# Editing a nanobody against a dinitrogenase iron-molybdenum cofactor biosynthesis domain-containing protein

The target was a bacterial dinitrogenase iron-molybdenum cofactor biosynthesis domain-containing protein, possibly just one domain of it.

Target sequence: MLLSNPPEIQALRFGRIVIDNVVYNRDVIIFPDRVLSNWRRRDGHNLALEDLVEVLEGNPETIILGQGVFGRMKVSGDVREWITERGIELIVFRTEGARKAYNELREQRRVIAALHLSC

The binder was a 117-residue nanobody, numbered here sequentially rather than by an antibody scheme.

Starting sequence: QVQLVESGGGLVQPGGSLRLSCAASRSISGLMKAGWYRQAPGKERESVASHWSGGTPYYADSVKGRFTISRDNAKNTVYLQMNSLKPEDTAVYYCTTMYDESDPPSWGQGTQVTVSS

Predicted starting complex, target first:
Amino acid sequence: MLLSNPPEIQALRFGRIVIDNVVYNRDVIIFPDRVLSNWRRRDGHNLALEDLVEVLEGNPETIILGQGVFGRMKVSGDVREWITERGIELIVFRTEGARKAYNELREQRRVIAALHLSC
Amino acid sequence: QVQLVESGGGLVQPGGSLRLSCAASRSISGLMKAGWYRQAPGKERESVASHWSGGTPYYADSVKGRFTISRDNAKNTVYLQMNSLKPEDTAVYYCTTMYDESDPPSWGQGTQVTVSS
């Protein structure tokens, strides 16, 4: 696999995201060199550490979590503390805000973004 | 609508320090992002420092180690501490904030910093 610039989010709508000219209709994880589609959580309303295994294995400096258009994906204090205690920055916004942070920060540090695209 | 007023600029000798303030007309405790940009004559505006809430500040390479962005929520103020100033830091400095992903960023009117002997 050839190295490329970190993926760029070009458009975002309820349930749909365009990244480097590719349309995704399921939740995604964006790595510095690839996009994982069909990201699912055990409980769609409550993010657990087990849902972030691929993210954590990617050795991010910064994790960006998009909570959905209406913020329905919740991130508990326990998950937040586990991540930040290990020196990893954690940024959590509704997904349009997460998109804006991702497009800026992807150029500044090693970012992995996990984005819920619907509610 | 947020009003932003920058202050603290001025004329300073090389090696000196200044602290810029950016007073916001509403609470800054809910900000998504705060930042400082600068524009020197004949040049494009450039990011100097930025801070997305939850993350650590970013600094341009030209100012890293010399400049520090910070916030005082009680005073609704964002700061830029500038140490070891150089003539190339001469510019108009602008504060920016973002409160909501659906609103455009807010900008202040700028404050002039001149570093000259």
């Amino acid at each position: 696999m050839l190295l490329s610039n970190p993926p760029e989010i070009q458009a975002l709508r309820f349930g749909r995201i365009v990244i480097d000219n590719v349309v995704y209709n399921r939740d995604v994880i964006i790595f510095p060199d690839r996009v994982l589609s069909n990201w699912r959580r055990r409980d769609g309303h409550n993010l657990a550490l087990e849902d972030l295994v691929e993210v954590l294995e990617g050795n991010p400096e910064t994790i960006i979590l998009g909570q959905g258009v209406f913020g329905r994906m919740k991130v508990s204090g326990d998950v937040r503390e586990w991540i930040t205690e290990r020196g990893i920055e954690l940024i959590v916004f509704r997904t349009e805000g997460a998109r804006k942070a991702y497009n800026e920060l992807r150029e500044q540090r090693r970012v992995i973004a996990a984005l819920h695209l619907s509610c | 609508q947020v009003q932003l007023v920058e202050s603290g600029g001025g004329l300073v000798q090389p090696g000196g320090s200044l602290r810029l303030s950016c007073a916001a007309s509403r609470s800054i405790s809910g900000l998504m992002k705060a930042g400082w940009y600068r524009q020197a004559p004949g040049k494009e505006r450039e990011s100097v420092a930025s801070h997305w809430s939850g993350g650590t500040p970013y600094y341009a390479d030209s100012v890293k180690g010399r400049f520090t962005i910070s916030r005082d929520n009680a005073k609704n103020t964002v700061y830029l501490q500038m140490n070891s100033l150089k003539p190339e830091d001469t510019a108009v400095y602008y504060c920016t904030t973002m409160y909501d992903e659906s609103d455009p960023p807010s900008w202040g009117q700028g404050t002039q910093v001149t570093v000259s002997s």

The site on the target comprised strand residues E89, L90, I91 and F93, loop residues R94 and R109, and helical residues G97, K100, A101, E104, L105 and Q108. All structures and binding outcomes below were computed, not measured. Each round edited the parent, meaning the best design so far, and was compared with it.

## Round 1: K33→Y and D103→E

Together, K33→Y in CDR1 and D103→E in CDR3 were predicted to destabilize the complex severely. K33 had formed a salt bridge with target E104, whereas D103 only grazed target K100. Tyrosine could not supply lysine's charge, but the variant had no reliable pose, and the two edits' effects could not be separated.

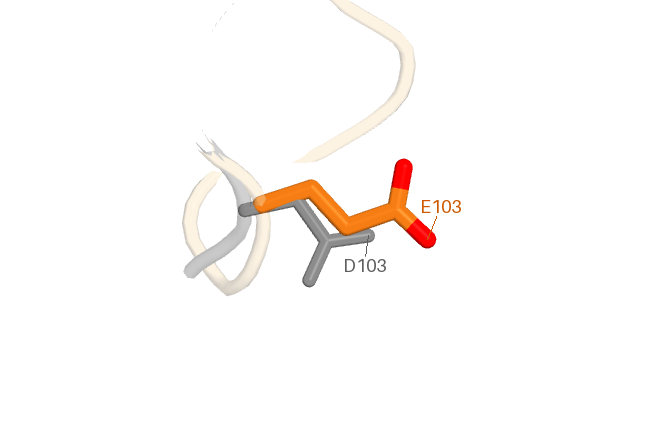
D103→E laid onto the parent's pose, with no target residue near enough to draw; close-ups show old side chains in gray, new ones in orange and target residues in blue. Each close-up shows one of several predicted models, with close polar atoms joined by dashes; the text counts only contacts that most of the models share.

## Round 2: Y58→E

The predicted effect of Y58→E in CDR2 was negative. Tyrosine had rested against target Q108. Glutamate instead formed a salt bridge with target R109, while binder T56 lost its hydrogen bond to that arginine. The new charge pair apparently did not repay the contacts it replaced.

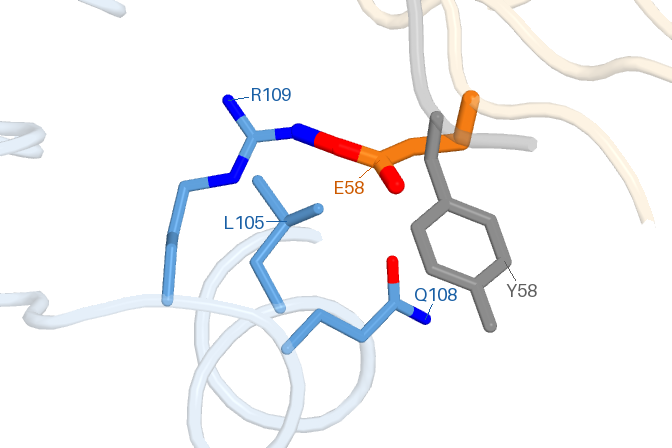
Y58→E with target L105, Q108 and R109.

## Round 3: S53→T and G55→P

With S53→T and G55→P in CDR2, the modelled interface deteriorated sharply. S53 had lightly touched target I91 and F93, and G55 target E89 and I91. No dependable pose emerged. Both replacements restrict the backbone, so either might have distorted the loop.

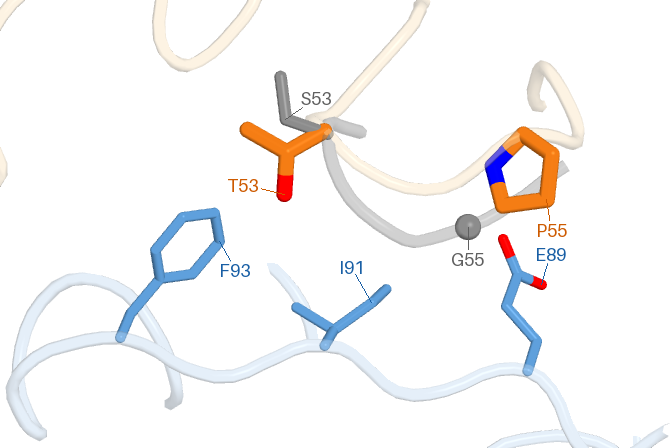
S53→T and G55→P with target E89, I91 and F93.

## Round 4: T56→E

T56→E in CDR2 performed about as well as the parent in silico and was not retained. Threonine had hydrogen-bonded to target E89 and R109 and packed against E89. Glutamate kept the packing and bonded to both through its backbone, suggesting that the side chain's identity mattered little.

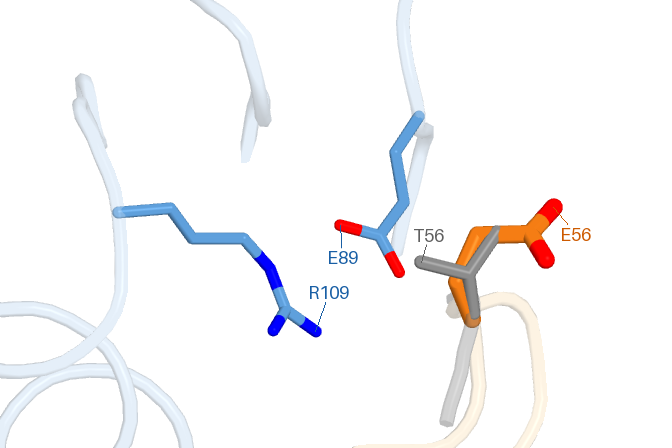
T56→E with target E89 and R109.

## Round 5: K33→H

K33→H underperformed by a wide margin in silico. The parent's salt bridge to target E104 gave way to a model with no trustworthy pose. Histidine is shorter than lysine and mostly uncharged at neutral pH. This single edit suggested that a long, positive side chain was needed, which tyrosine had not offered either.

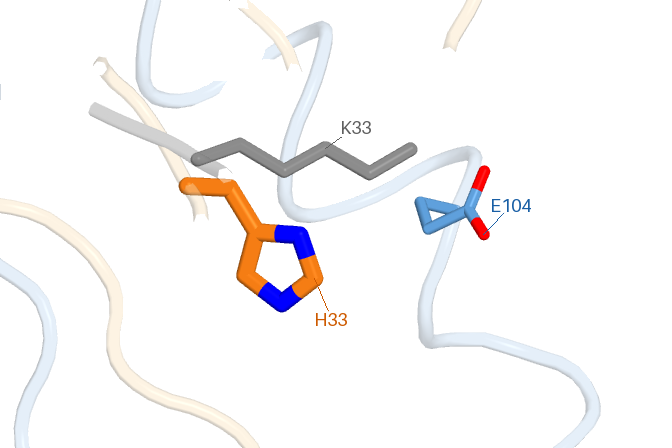
K33→H with target E104.

## Round 6: W52→F and E101→D

Combining W52→F in CDR2 with E101→D in CDR3 was predicted to destabilize the complex. W52 had packed against target F93, K100, A101, E104 and L105 and hydrogen-bonded to E104. Phenylalanine, which has no ring NH to donate, touched target I91, F93, A101 and L105. Binder E101 had formed a salt bridge with target R94 and contacted E96, G97 and K100, but aspartate merely brushed K100.

The pose shifted, adding a bond from binder Y37 to target E104 but costing binder T56 its contacts. Neither edit could be blamed alone.

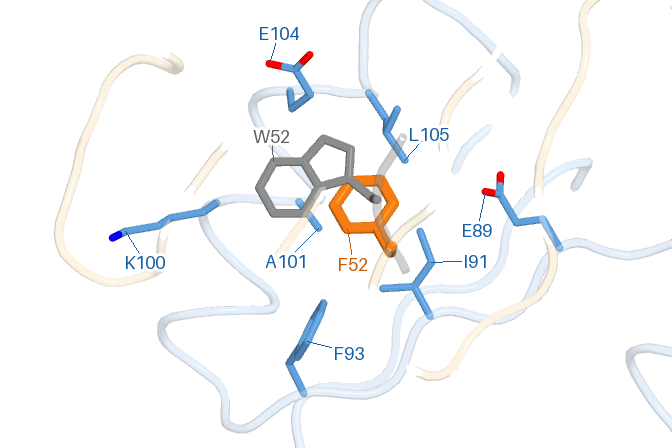
W52→F with target residues including F93, K100, A101, E104 and L105.

## Round 7: M32→Y

M32→Y in CDR1 had a strongly negative predicted effect. Methionine had lain against target F93 and G97, and tyrosine yielded no credible pose. A flexible chain can settle onto the surface beside a glycine, where a broad, rigid ring may not have fitted.

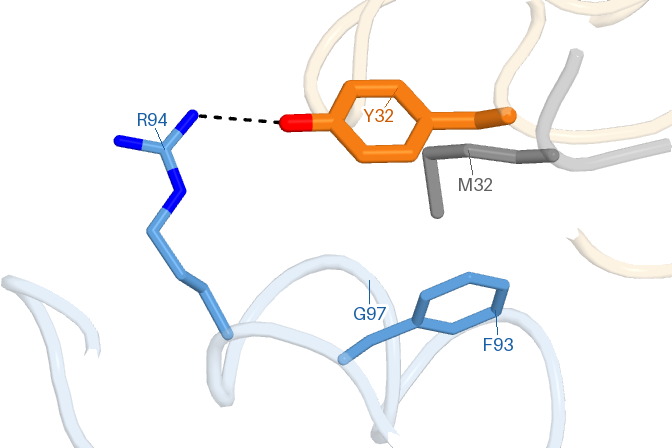
M32→Y with target F93, R94 and G97.

## Round 8: W52→K and G55→I

The modelled interface deteriorated greatly after W52→K and G55→I. The pair removed tryptophan's broad packing and added a branched side chain where glycine had skimmed target E89 and I91. Either could explain why no convincing pose was found.

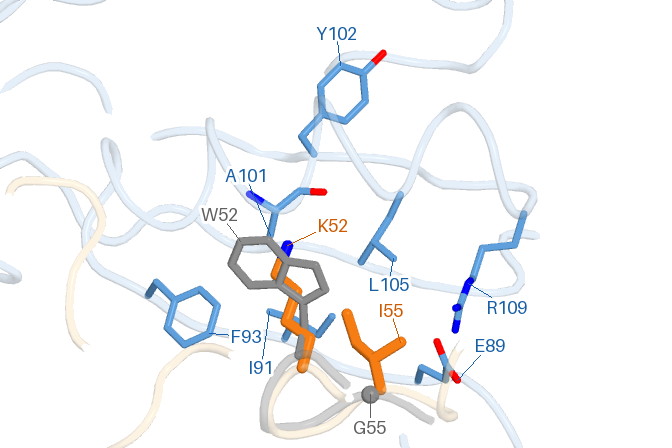
W52→K and G55→I laid onto the parent's pose, with target residues including E89, I91, F93, A101 and L105.

## Round 9: W52→R

On its own, W52→R was predicted to destabilize the complex greatly, leaving its pose uncertain. Arginine could in principle pair with target E104, but it probably made a poor substitute for an aromatic ring against the nonpolar target residues F93, A101 and L105.

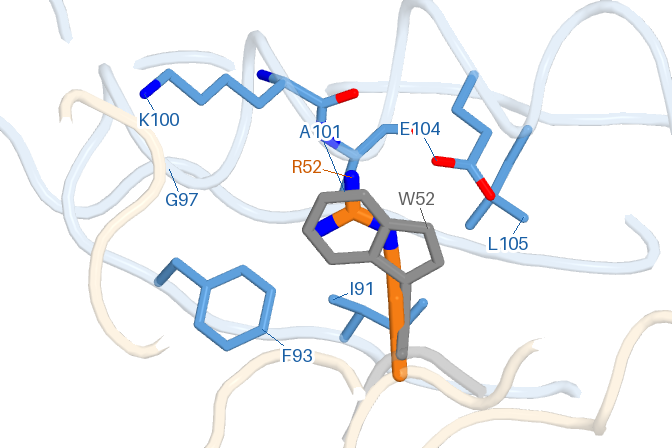
W52→R laid onto the parent's pose, with target residues including F93, A101, E104 and L105.

## Round 10: M98→F and D103→E

The CDR3 pair M98→F and D103→E underperformed in silico. Both original residues had made only slight contact with target K100. F98 packed against it, while E103 had no consistent target contact. These small changes did not clearly explain the decline.

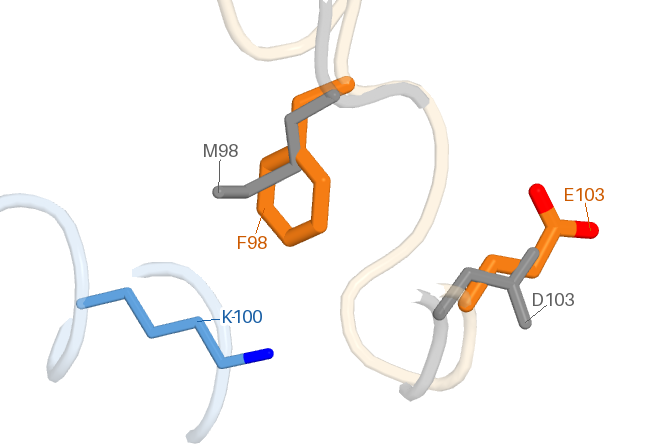
M98→F and D103→E with target K100.

## Round 11: Y58→V

Y58→V was predicted to stabilize the complex, and the variant became the parent. Valine preserved tyrosine's packing against target Q108, and neighbouring binder P57 gained a backbone hydrogen bond to target R109. A compact, neutral side chain may have let CDR2 settle closer without giving up Q108, as glutamate had done.

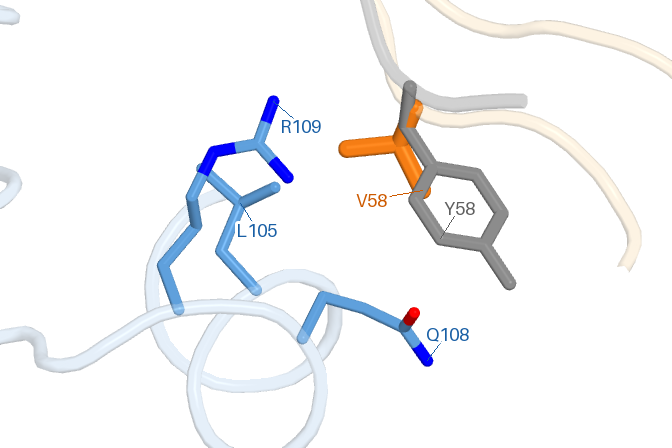
Y58→V with target L105, Q108 and R109.

## Round 12: D100→E

With D100→E in CDR3, the modelled interface improved, and the edit was carried forward. Aspartate had formed a salt bridge with target R94. Glutamate kept it, added a hydrogen bond to the R94 backbone and packed against target F93, probably thanks to its extra methylene. This apparently outweighed losses nearby: binder E101 gave up its R94 salt bridge and G97 packing, and binder M98 its packing on target K100.

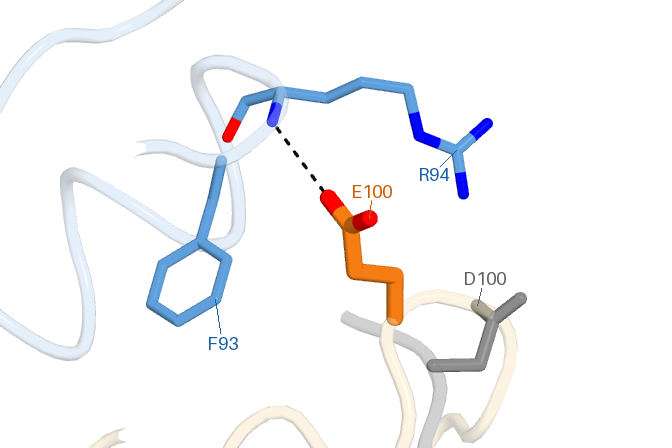
D100→E with target F93 and R94.

## Round 13: S50→D and P57→F

The predicted effect of S50→D with P57→F, both in CDR2, was strongly negative. Serine had hydrogen-bonded to target E104, whereas aspartate put a like charge beside it. Phenylalanine lost proline's backbone bond to target R109 and only grazed target E89. The pose moved, breaking the bonds from binder W52 to target E104 and from binder T56 to target E89. Repulsion was a plausible cause, although it was not isolated.

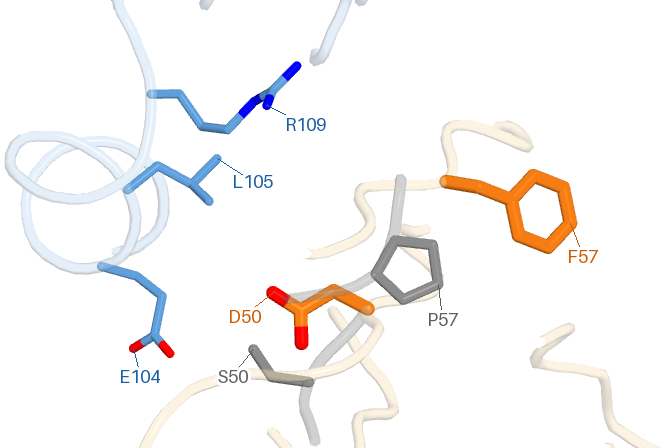
S50→D and P57→F with target E104, L105 and R109.

## Round 14: E101→D and P104→A

E101→D with P104→A, both in CDR3, outperformed the parent in silico, and both were kept. Binder residue 101 made only marginal contact with target R94 before and after, and binder residue 104 had no steady target contact in either form. The contacts therefore did not explain the gain, nor show which edit supplied it.

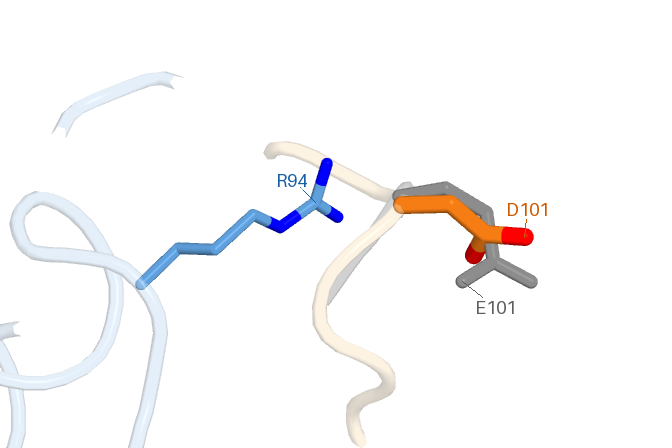
E101→D with target R94.

## Round 15: V58→W

V58→W was predicted to destabilize the complex substantially. Valine had packed against target Q108, but tryptophan lay against target E89 and R109 and hydrogen-bonded to target E61. The binder shifted, and its S50 and W52 both lost their bonds to target E104. The large ring seemed to gain its own contacts at the expense of more valuable ones.

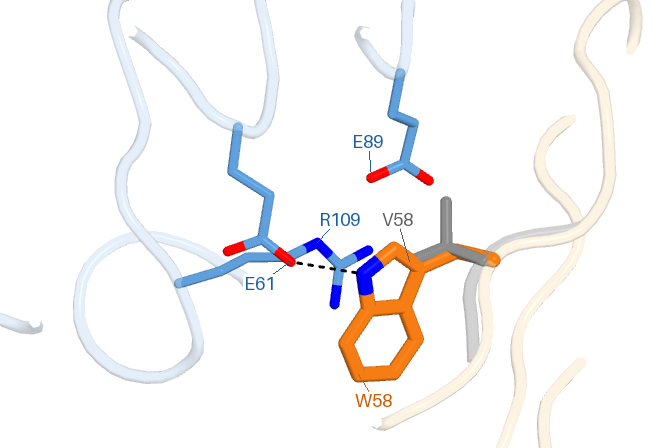
V58→W with target E61, E89 and R109, the parent being laid onto the new pose.

## Round 16: T56→G

The predicted effect of T56→G was roughly neutral, so the parent stayed. Glycine lost threonine's packing and side-chain hydrogen bonds but kept the backbone bonds to target E89 and R109. Binder G54 also gained a backbone-to-backbone bond with target L90. As in round 4, the main chain appeared to do the essential work.

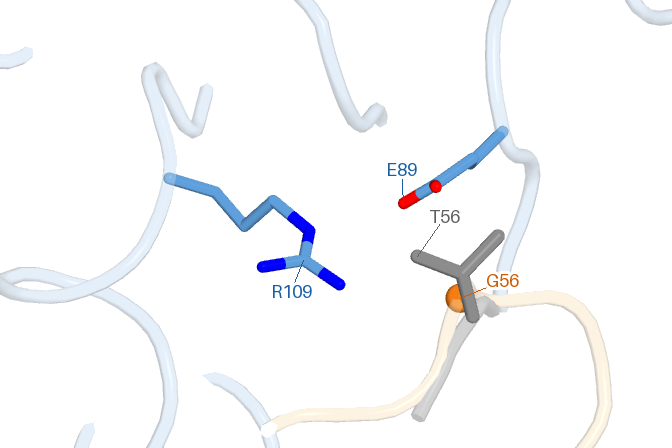
T56→G with target E89 and R109.

## Round 17: V58→W and D103→N

Paired with D103→N, V58→W heavily underperformed in silico. Tryptophan again traded target Q108 for E89 and R109, and the pose shifted, breaking the bonds from binder S50 and W52 to target E104. Asparagine brushed target R99 and K100, where aspartate had brushed K100. Round 15 showed that tryptophan alone sufficed for such a decline.

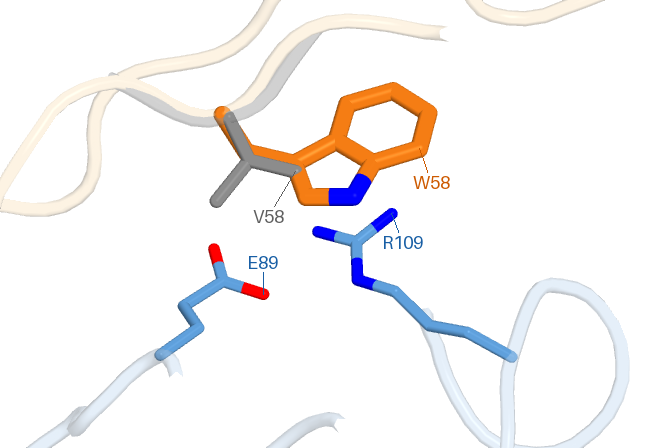
V58→W with target E89 and R109, the parent being laid onto the new pose.

## Round 18: S50→R

The modelled interface deteriorated with S50→R. Arginine replaced serine's hydrogen bond to target E104 with packing and a salt bridge, so the contacts alone did not account for the loss. Possibly a bulky cation was awkward beside a glutamate already paired with binder K33.

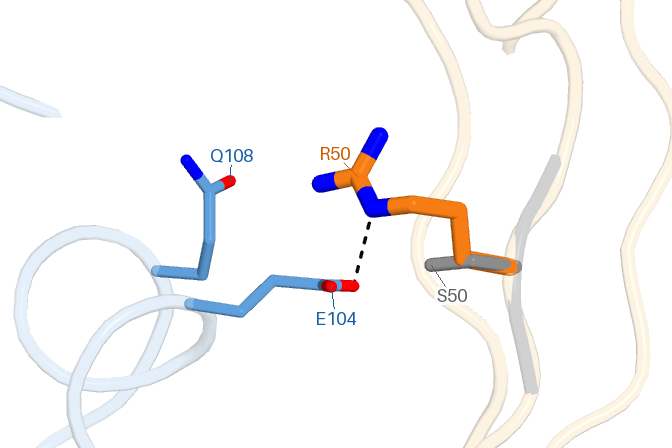
S50→R with target E104 and Q108.

## The final design

The best design came from round 14 and carried Y58→V, D100→E, E101→D and P104→A. It far outperformed the starting nanobody in silico, and its interface was predicted with confidence.

Final sequence: QVQLVESGGGLVQPGGSLRLSCAASRSISGLMKAGWYRQAPGKERESVASHWSGGTPVYADSVKGRFTISRDNAKNTVYLQMNSLKPEDTAVYYCTTMYEDSDAPSWGQGTQVTVSS

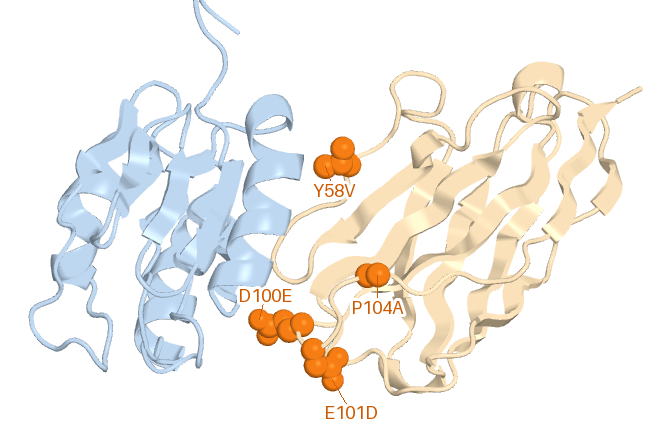
The final complex, with the target in pale blue, the binder in pale orange and side chains that differ from the start as orange spheres.

## What this target wants from a binder

The predictions favored surrounding target E104 with three binder residues: a charged lysine at 33, a small hydrogen-bonding serine at 50 and a tryptophan at 52, whose ring also covered target F93, K100, A101 and L105. Flexible methionine at binder position 32 suited target F93 and G97, and glutamate at 100 reached both target F93 and R94. In CDR2, compact valine at 58 suited target Q108, while backbone bonds from 56 and 57 held target E89 and R109. Position 56 tolerated quite different side chains.

The predictions disfavored histidine at binder position 33, tyrosine at 32, arginine at 50 or 52, and glutamate or tryptophan at 58. Aspartate at 50 and replacements for G55 appeared only in unfavorable pairs, so they remained suspects. A new salt bridge did not guarantee a predicted gain, and the favored edits were those that left the network around target E104 intact.